User: The target is ribosomal protein bL21 from Thermosipho africanus: MYAIVESGGKQFRVEPGKVFFTERVVGKGEGEEVKLDKVLMVKTDDGKVLVGKPYLENVEIKGTIVEHGRARKVIVGKFRPRKNYRRIKGHRQWYTAIKVEEIQVK
The starting minibinder is: EHYFYMYITKLIPFKVEGKKYVLIVEFEERLPGVEEKLRRFKRELEGKKLSELKEVFRKIEEEGFKILDFFEIEQ

Structure prediction before any mutation:
């Protein structure tokens, strides 16, 4: 069973019992519960696929914030073909790691 | 050194032979030209017969995408 969720304007694959990394979640600390309410798709254990238009309203996903962090240098990709990419400047990226506790289809 | 990069998932909906499909891909956030590549992949998938889709899948994987799933949508 897995779902595709939208978080921070990006989409991520989530599975019960696993940790995924997403854009910074503000207003909640490590160990706090978070609900992922922008669910694009769920594939159930029996192989049935539910696809939202754009979101599924009958799906609840609960997670626990594992950590807030900041990545080492990250190169954000919009490269120009004629530039010397050896000197591409990176920037540090904030992230939140979330442990997915359950995916509940109601 | 350890560099952390998000792995981003995208759904590519397309039609082949009157049926709707979704291809689910994953890629590193830093992969350049993703939006243009995704649009091109959709066109290439829709330009093939169902039996020919593996050719496009190989190309997608060669361009830095991992194929996570592929299925028909019932409608």
């Amino acid at each position: 069973m897995y779902a595709i969720v939208e978080s921070g304007g990006k989409q991520f694959r989530v599975e019960p019992g696993k940790v995924f990394f997403t854009e910074r979640v503000v207003g909640k600390g490590e160990g706090e519960e978070v609900k992922l309410d922008k669910v694009l798709m769920v594939k159930t254990d029996d192989g049935k696929v539910l696809v939202g238009k754009p979101y599924l309203e009958n799906v609840e996903i609960k997670g626990t914030i594992v950590e807030h962090g900041r990545a080492r240098k990250v190169i954000v990709g919009k490269f120009r073909p004629r530039k010397n990419y050896r000197r591409i400047k990176g920037h540090r990226q904030w992230y939140t790691a979330i442990k997915v506790e359950e995916i509940q289809v109601k | 050194e350890h560099y952390f990069y998000m792995y981003i998932t995208k759904l590519i909906p397309f039609k082949v032979e009157g049926k709707k499909y979704v291809l689910i891909v994953e890629f590193e956030e830093r992969l350049p030209g993703v939006e243009e590549k995704l649009r091109r992949f959709k066109r290439e998938l829709e330009g093939k017969k169902l039996s020919e889709l593996k050719e496009v899948f190989r190309k997608i994987e060669e361009e830095g995408f991992k194929i996570l799933d592929f299925f028909e949508i019932e409608q």
Where do they meet?

Advisor: The binder's first strand pairs with the target's at Gln11. The site includes nonpolar target residues such as Phe12, Phe21 and Met41, alongside charged ones. All structures and binding changes here are computed predictions, not laboratory measurements.

User: Binder Met6 lies against target Phe12, Thr22, Glu23 and Gln93, and binder Ile8 against target Lys10. Is binding gained or reduced with aspartate in place of Met6 and glutamate in place of Ile8?

Advisor: Greatly reduced, the prediction says, with no reliable placement of the binder. Charges probably suit this packing poorly, though either mutation could be responsible. The start remains the baseline.

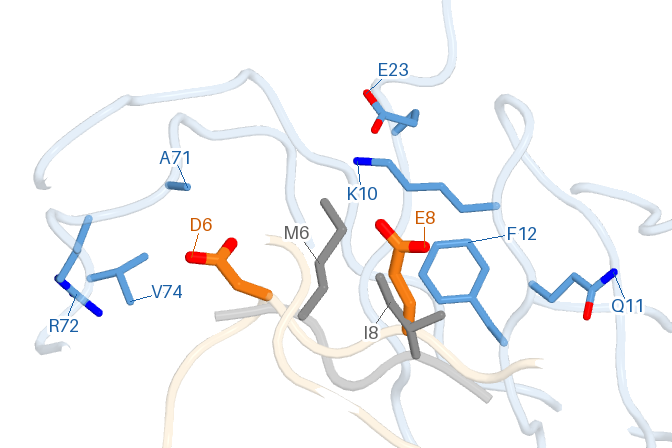
Binder Asp6 and Glu8 (orange) and the old side chains (gray), near target residues (blue) including Lys10, Phe12 and Glu23. Each close-up shows one of several predicted models, with close polar atoms joined by dashes; only those that persist from model to model count as bonds in the text.

User: Binder Glu1 has no steady partner, while Phe4 rests on target Phe21, Ala71 and Tyr95. Rank aspartate in place of Glu1, plus tyrosine in place of Phe4, against the baseline.

Advisor: Their predicted binding looks equivalent. Asp1 grazes target Arg72, and Tyr4 only brushes target Ala71 and Tyr95. Neither is kept.

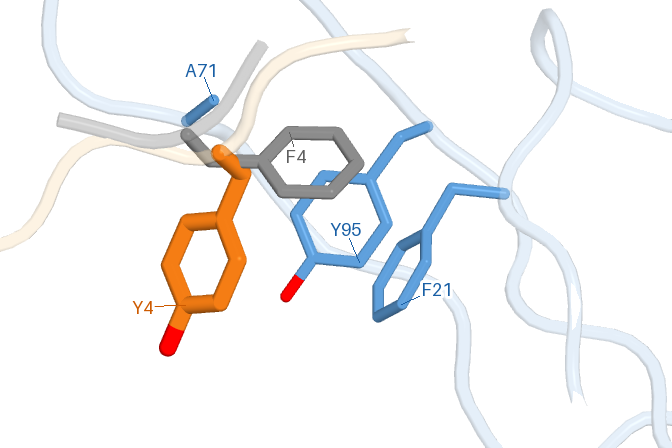
Tyrosine replacing binder Phe4, near target Phe21, Ala71 and Tyr95.

User: Leu68, in the binder's third strand, leans on target Arg13. Is aspartate in its place likely to strengthen binding?

Advisor: No, it is predicted to be neutral. Aspartate still meets Arg13, suggesting leucine is dispensable, though binder Tyr3 loses contact with target Lys73.

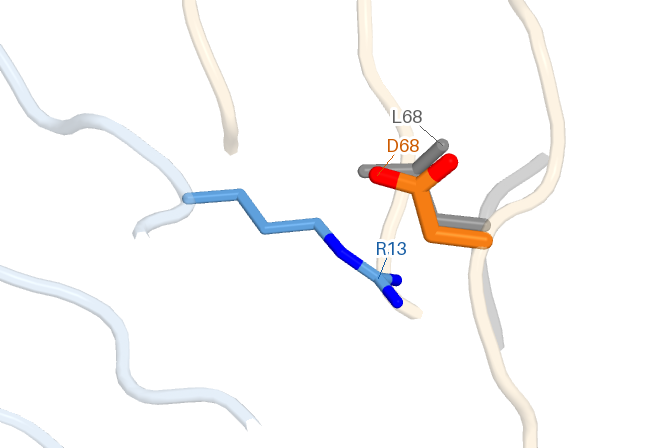
Aspartate replacing binder Leu68, beside target Arg13.

User: Binder Leu11 touches target Ile4 and Met41, and binder Phe71 touches target Met41 and Val49. Is lysine in place of Leu11, with leucine in place of Phe71, bad news?

Advisor: Yes, predicted binding suffers badly, and no dependable arrangement emerges. Adding charge while shrinking a side chain probably disrupts this nonpolar patch.

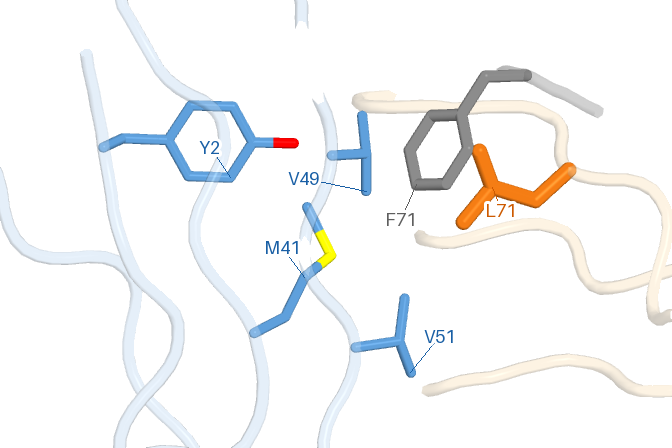
Leucine replacing binder Phe71, near target Met41 and Val49.

User: Gln75, at the binder's end, has no stable target contact. Should I worry about glutamate in its place?

Advisor: No, it seems to leave modelled binding alone, probably because glutamate finds no partner either.

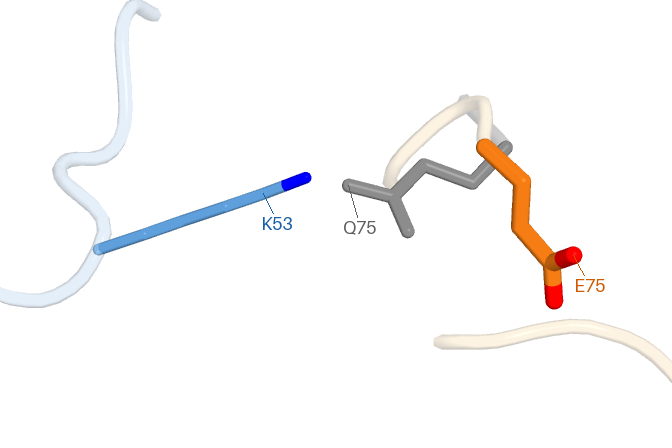
Glutamate replacing binder Gln75, with target Lys53.

User: Binder loop residue Gly33 also lacks a partner. With leucine in its place, is binding stronger or weaker?

Advisor: Neither; the predictions are about equal. The added side chain doesn't engage the target.

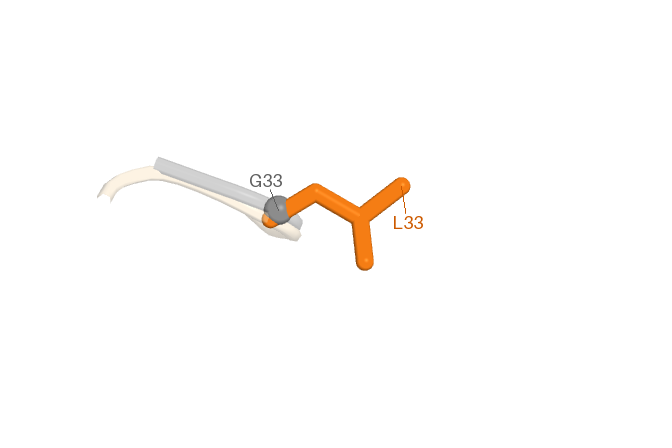
Leucine replacing binder Gly33, with no target residue nearby.

User: Is binding gained or reduced with leucine in place of binder His2, which has no steady contact, and glutamine in place of Met6, which nestles against target Phe12 and its neighbors?

Advisor: Sharply reduced in the prediction, with the binder's position uncertain. Both polar replacements of Met6 fare poorly, suggesting a need for nonpolar packing, although neither is tested alone.

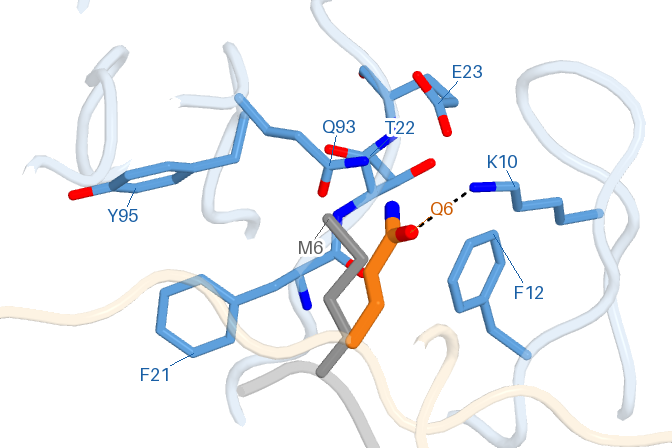
Glutamine replacing binder Met6, near target Phe12, Thr22, Glu23 and Gln93.

User: Binder Asp69 hydrogen-bonds to target Tyr2 and forms a salt bridge with target Lys43. How does tyrosine in its place rank against the baseline?

Advisor: The baseline is predicted to bind far more strongly, and the variant has no trustworthy fit. Bulky, uncharged tyrosine cannot make that salt bridge, a likely cause.

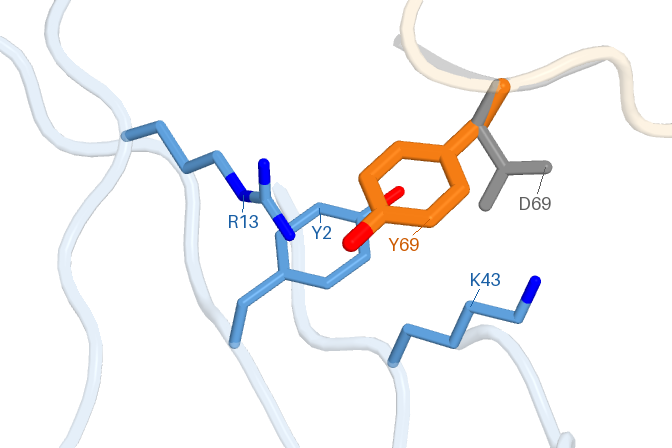
Tyrosine replacing binder Asp69, overlaid on the baseline's pose near target Tyr2, Arg13 and Lys43.

User: Binder Ile8 meets target Lys10, and Asp69 holds target Tyr2 and Lys43. Is glutamine in place of Ile8, with isoleucine in place of Asp69, likely to strengthen binding?

Advisor: No, it is expected to weaken it greatly, leaving no convincing complex. Losing aspartate's polar bonds may suffice, though Gln8 could contribute.

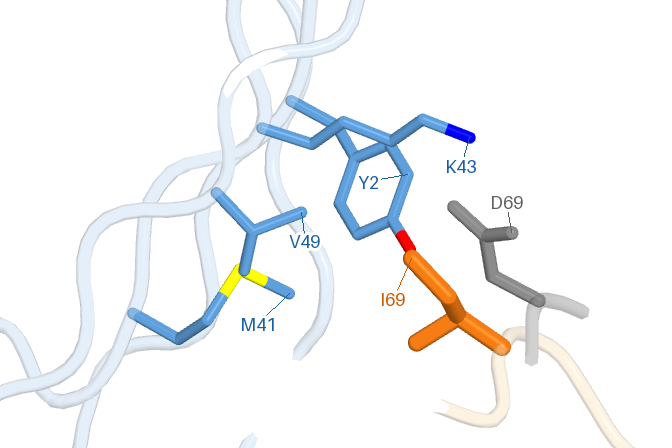
Isoleucine replacing binder Asp69, near target Tyr2 and Lys43.

User: Binder Phe4 covers target Phe21, Ala71 and Tyr95, and binder Lys10 hydrogen-bonds to target Gln11. Is alanine in place of Phe4, with methionine in place of Lys10, bad news?

Advisor: Yes, modelled binding suffers. Ala4 reaches only Ala71, and Met10 just skims Gln11. Lost aromatic packing, lost charge or both may matter.

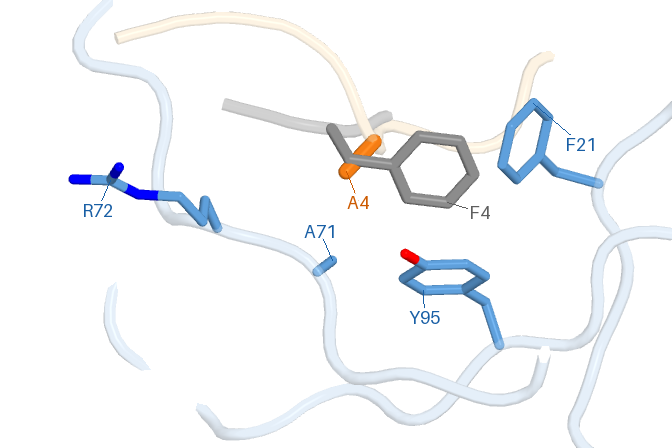
Alanine replacing binder Phe4, near target Phe21, Ala71 and Tyr95.

User: Binder helix residue Val34 has no steady contact, while Phe71 sits on target Met41 and Val49. Should I worry about isoleucine in place of Val34 and aspartate in place of Phe71?

Advisor: Yes, binding is predicted to worsen. Asp71 keeps Val49 and gains a salt bridge to target Lys43, while binder Ile73 and Glu74 pick up contacts among target Lys48, Val49 and Val51. These apparently cannot replace the ring against Met41.

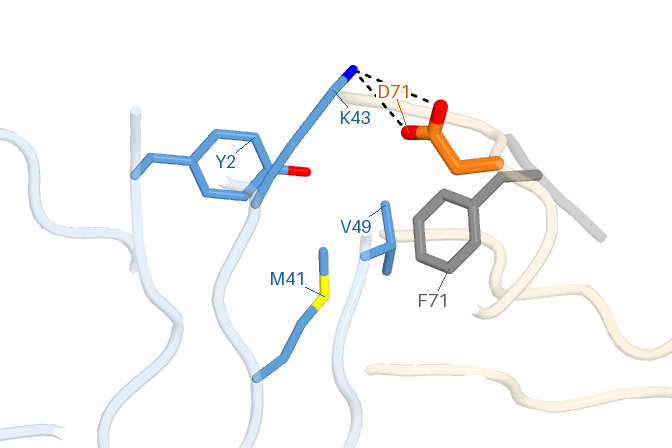
Aspartate replacing binder Phe71, near target Met41, Lys43 and Val49.

User: Take valine in place of binder Arg30, which lacks a partner, and alanine in place of Asp69, which bonds to target Tyr2 and Lys43. Stronger or weaker?

Advisor: Much weaker by prediction, with no settled placement. Even a small replacement for Asp69 fares badly, pointing to its missing carboxylate, though Val30's effect isn't separated.

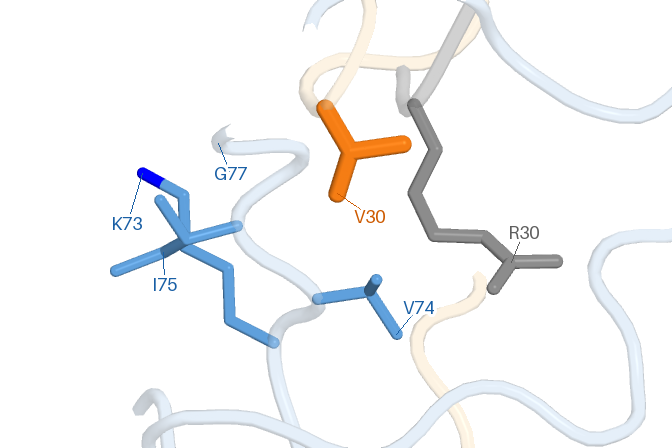
Valine replacing binder Arg30, near target Lys73 and Val74.

User: Binder Arg39 has no regular contact, whereas Phe71 meets target Met41 and Val49. Is binding gained or reduced with glutamate in place of Arg39 and leucine in place of Phe71?

Advisor: Reduced, as modelled, and the new contacts are uncertain. Leucine may cover the patch less well than a ring, but the charge reversal in the helix could also count.

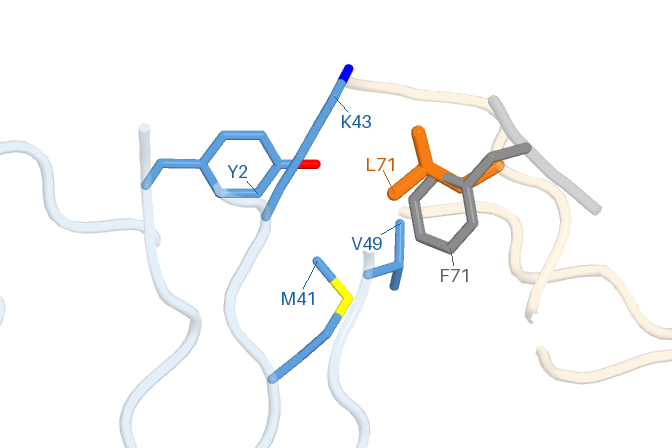
Leucine replacing binder Phe71, near target Tyr2, Met41 and Val49.

User: Binder Tyr3 rests on target Lys73, and binder Lys10 bonds to target Gln11. Rank glutamine in place of Tyr3, plus methionine in place of Lys10, against the baseline.

Advisor: The baseline has stronger predicted binding. Gln3 has no stable partner, and Met10 hardly reaches Gln11. Both Met10 variants fall behind, which implicates it without isolating it.

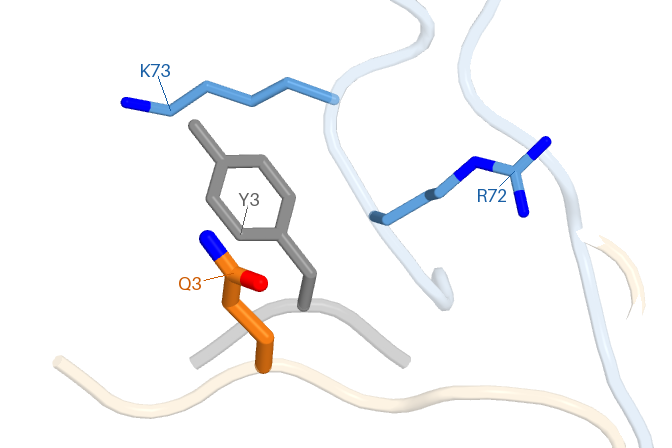
Glutamine replacing binder Tyr3, near target Arg72 and Lys73.

User: Binder Leu11 contacts target Ile4 and Met41. Is proline in its place likely to strengthen binding?

Advisor: No, the prediction is neutral. Pro11 loses those contacts, and binder Tyr3 leaves target Lys73. However, binder Thr9, Ile24 and Phe71 gain packing against target Arg13, Ile4 and Lys43, respectively, perhaps compensating. The start is still the baseline.

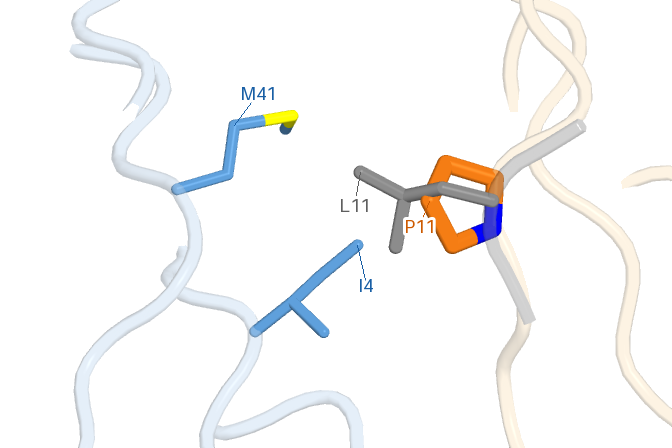
Proline replacing binder Leu11, near target Ile4 and Met41.

User: Is serine in place of binder Tyr3, with arginine in place of binder Lys10, bad news? The originals contact target Lys73 and Gln11, respectively.

Advisor: No, good news: predicted binding rises, and this variant becomes the baseline. Ser3 has no steady partner and Arg10 only grazes Gln11, so contacts don't explain the gain. Unlike methionine, arginine preserves the positive charge, which may matter.

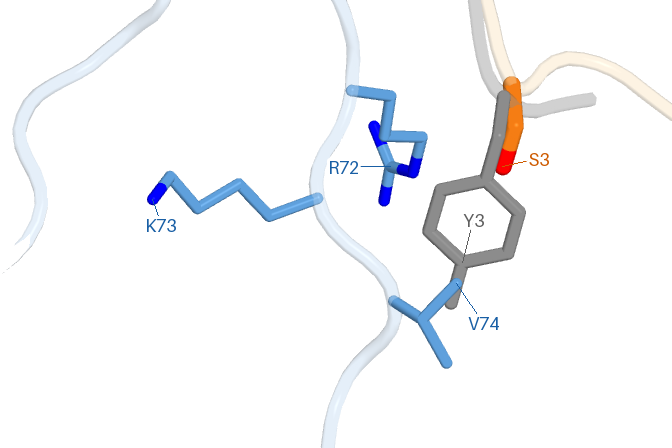
Serine replacing binder Tyr3, near target Arg72, Lys73 and Val74.

User: Pro13, in the binder's first strand, makes no consistent target contact. Should I worry about phenylalanine in its place?

Advisor: No, it is predicted to enhance binding greatly, and it joins the baseline. Phe13 reaches target Val51, and binder Leu11 regains packing against target Met41. The ring probably extends the nonpolar interface, and removing proline may steady the strand.

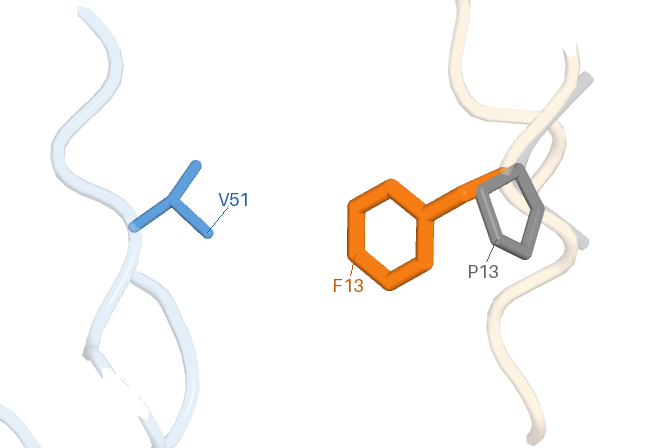
Phenylalanine replacing binder Pro13, beside target Val51.

User: Binder Tyr7 brushes target Phe12. Binder Glu29 forms salt bridges with target Lys10 and Lys73, hydrogen-bonds to target Gln93 and lies near the target's like-charged Glu23. With lysine in place of Tyr7 and aspartate in place of Glu29, is binding stronger or weaker?

Advisor: Stronger in the prediction, so both are kept. Lys7 still brushes Phe12, and Asp29 retains all those neighbors except Lys73. Binder Tyr5 now meets target Val74, which may help, but neither mutation can be credited alone.

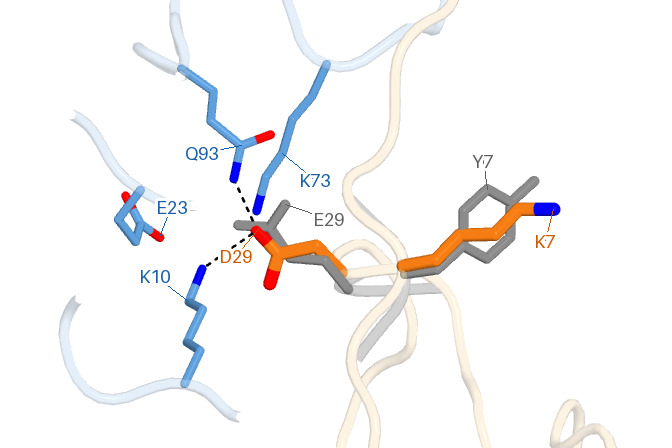
Aspartate replacing binder Glu29 and lysine replacing Tyr7, near target Lys10, Glu23, Lys73 and Gln93.

User: Which design ranks best overall?

Advisor: The one carrying Ser3, Lys7, Arg10, Phe13 and Asp29, with a confidently modelled interface and far stronger predicted binding than the start: EHSFYMKITRLIFFKVEGKKYVLIVEFEDRLPGVEEKLRRFKRELEGKKLSELKEVFRKIEEEGFKILDFFEIEQ

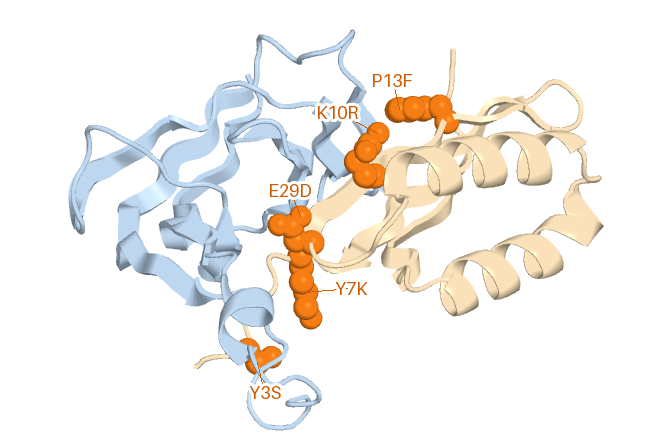
The final complex, target pale blue and binder pale orange, with changed side chains as orange spheres.

User: What does this target want from a binder?

Advisor: The predictions favor a strand paired through binder Thr9 to target Gln11, surrounded by nonpolar packing: binder Met6 on target Phe12, Phe71 on target Met41 and Val49, Phe13 on target Val51, and probably an aromatic residue at binder position 4. They also favor binder Asp69 facing target Tyr2 and Lys43, and possibly a positive charge at binder position 10. Binder positions 33, 68 and 75 tolerate the replacements tried. The results argue against polar residues at position 6, replacing the ring at 71 with leucine or aspartate, and especially giving up Asp69.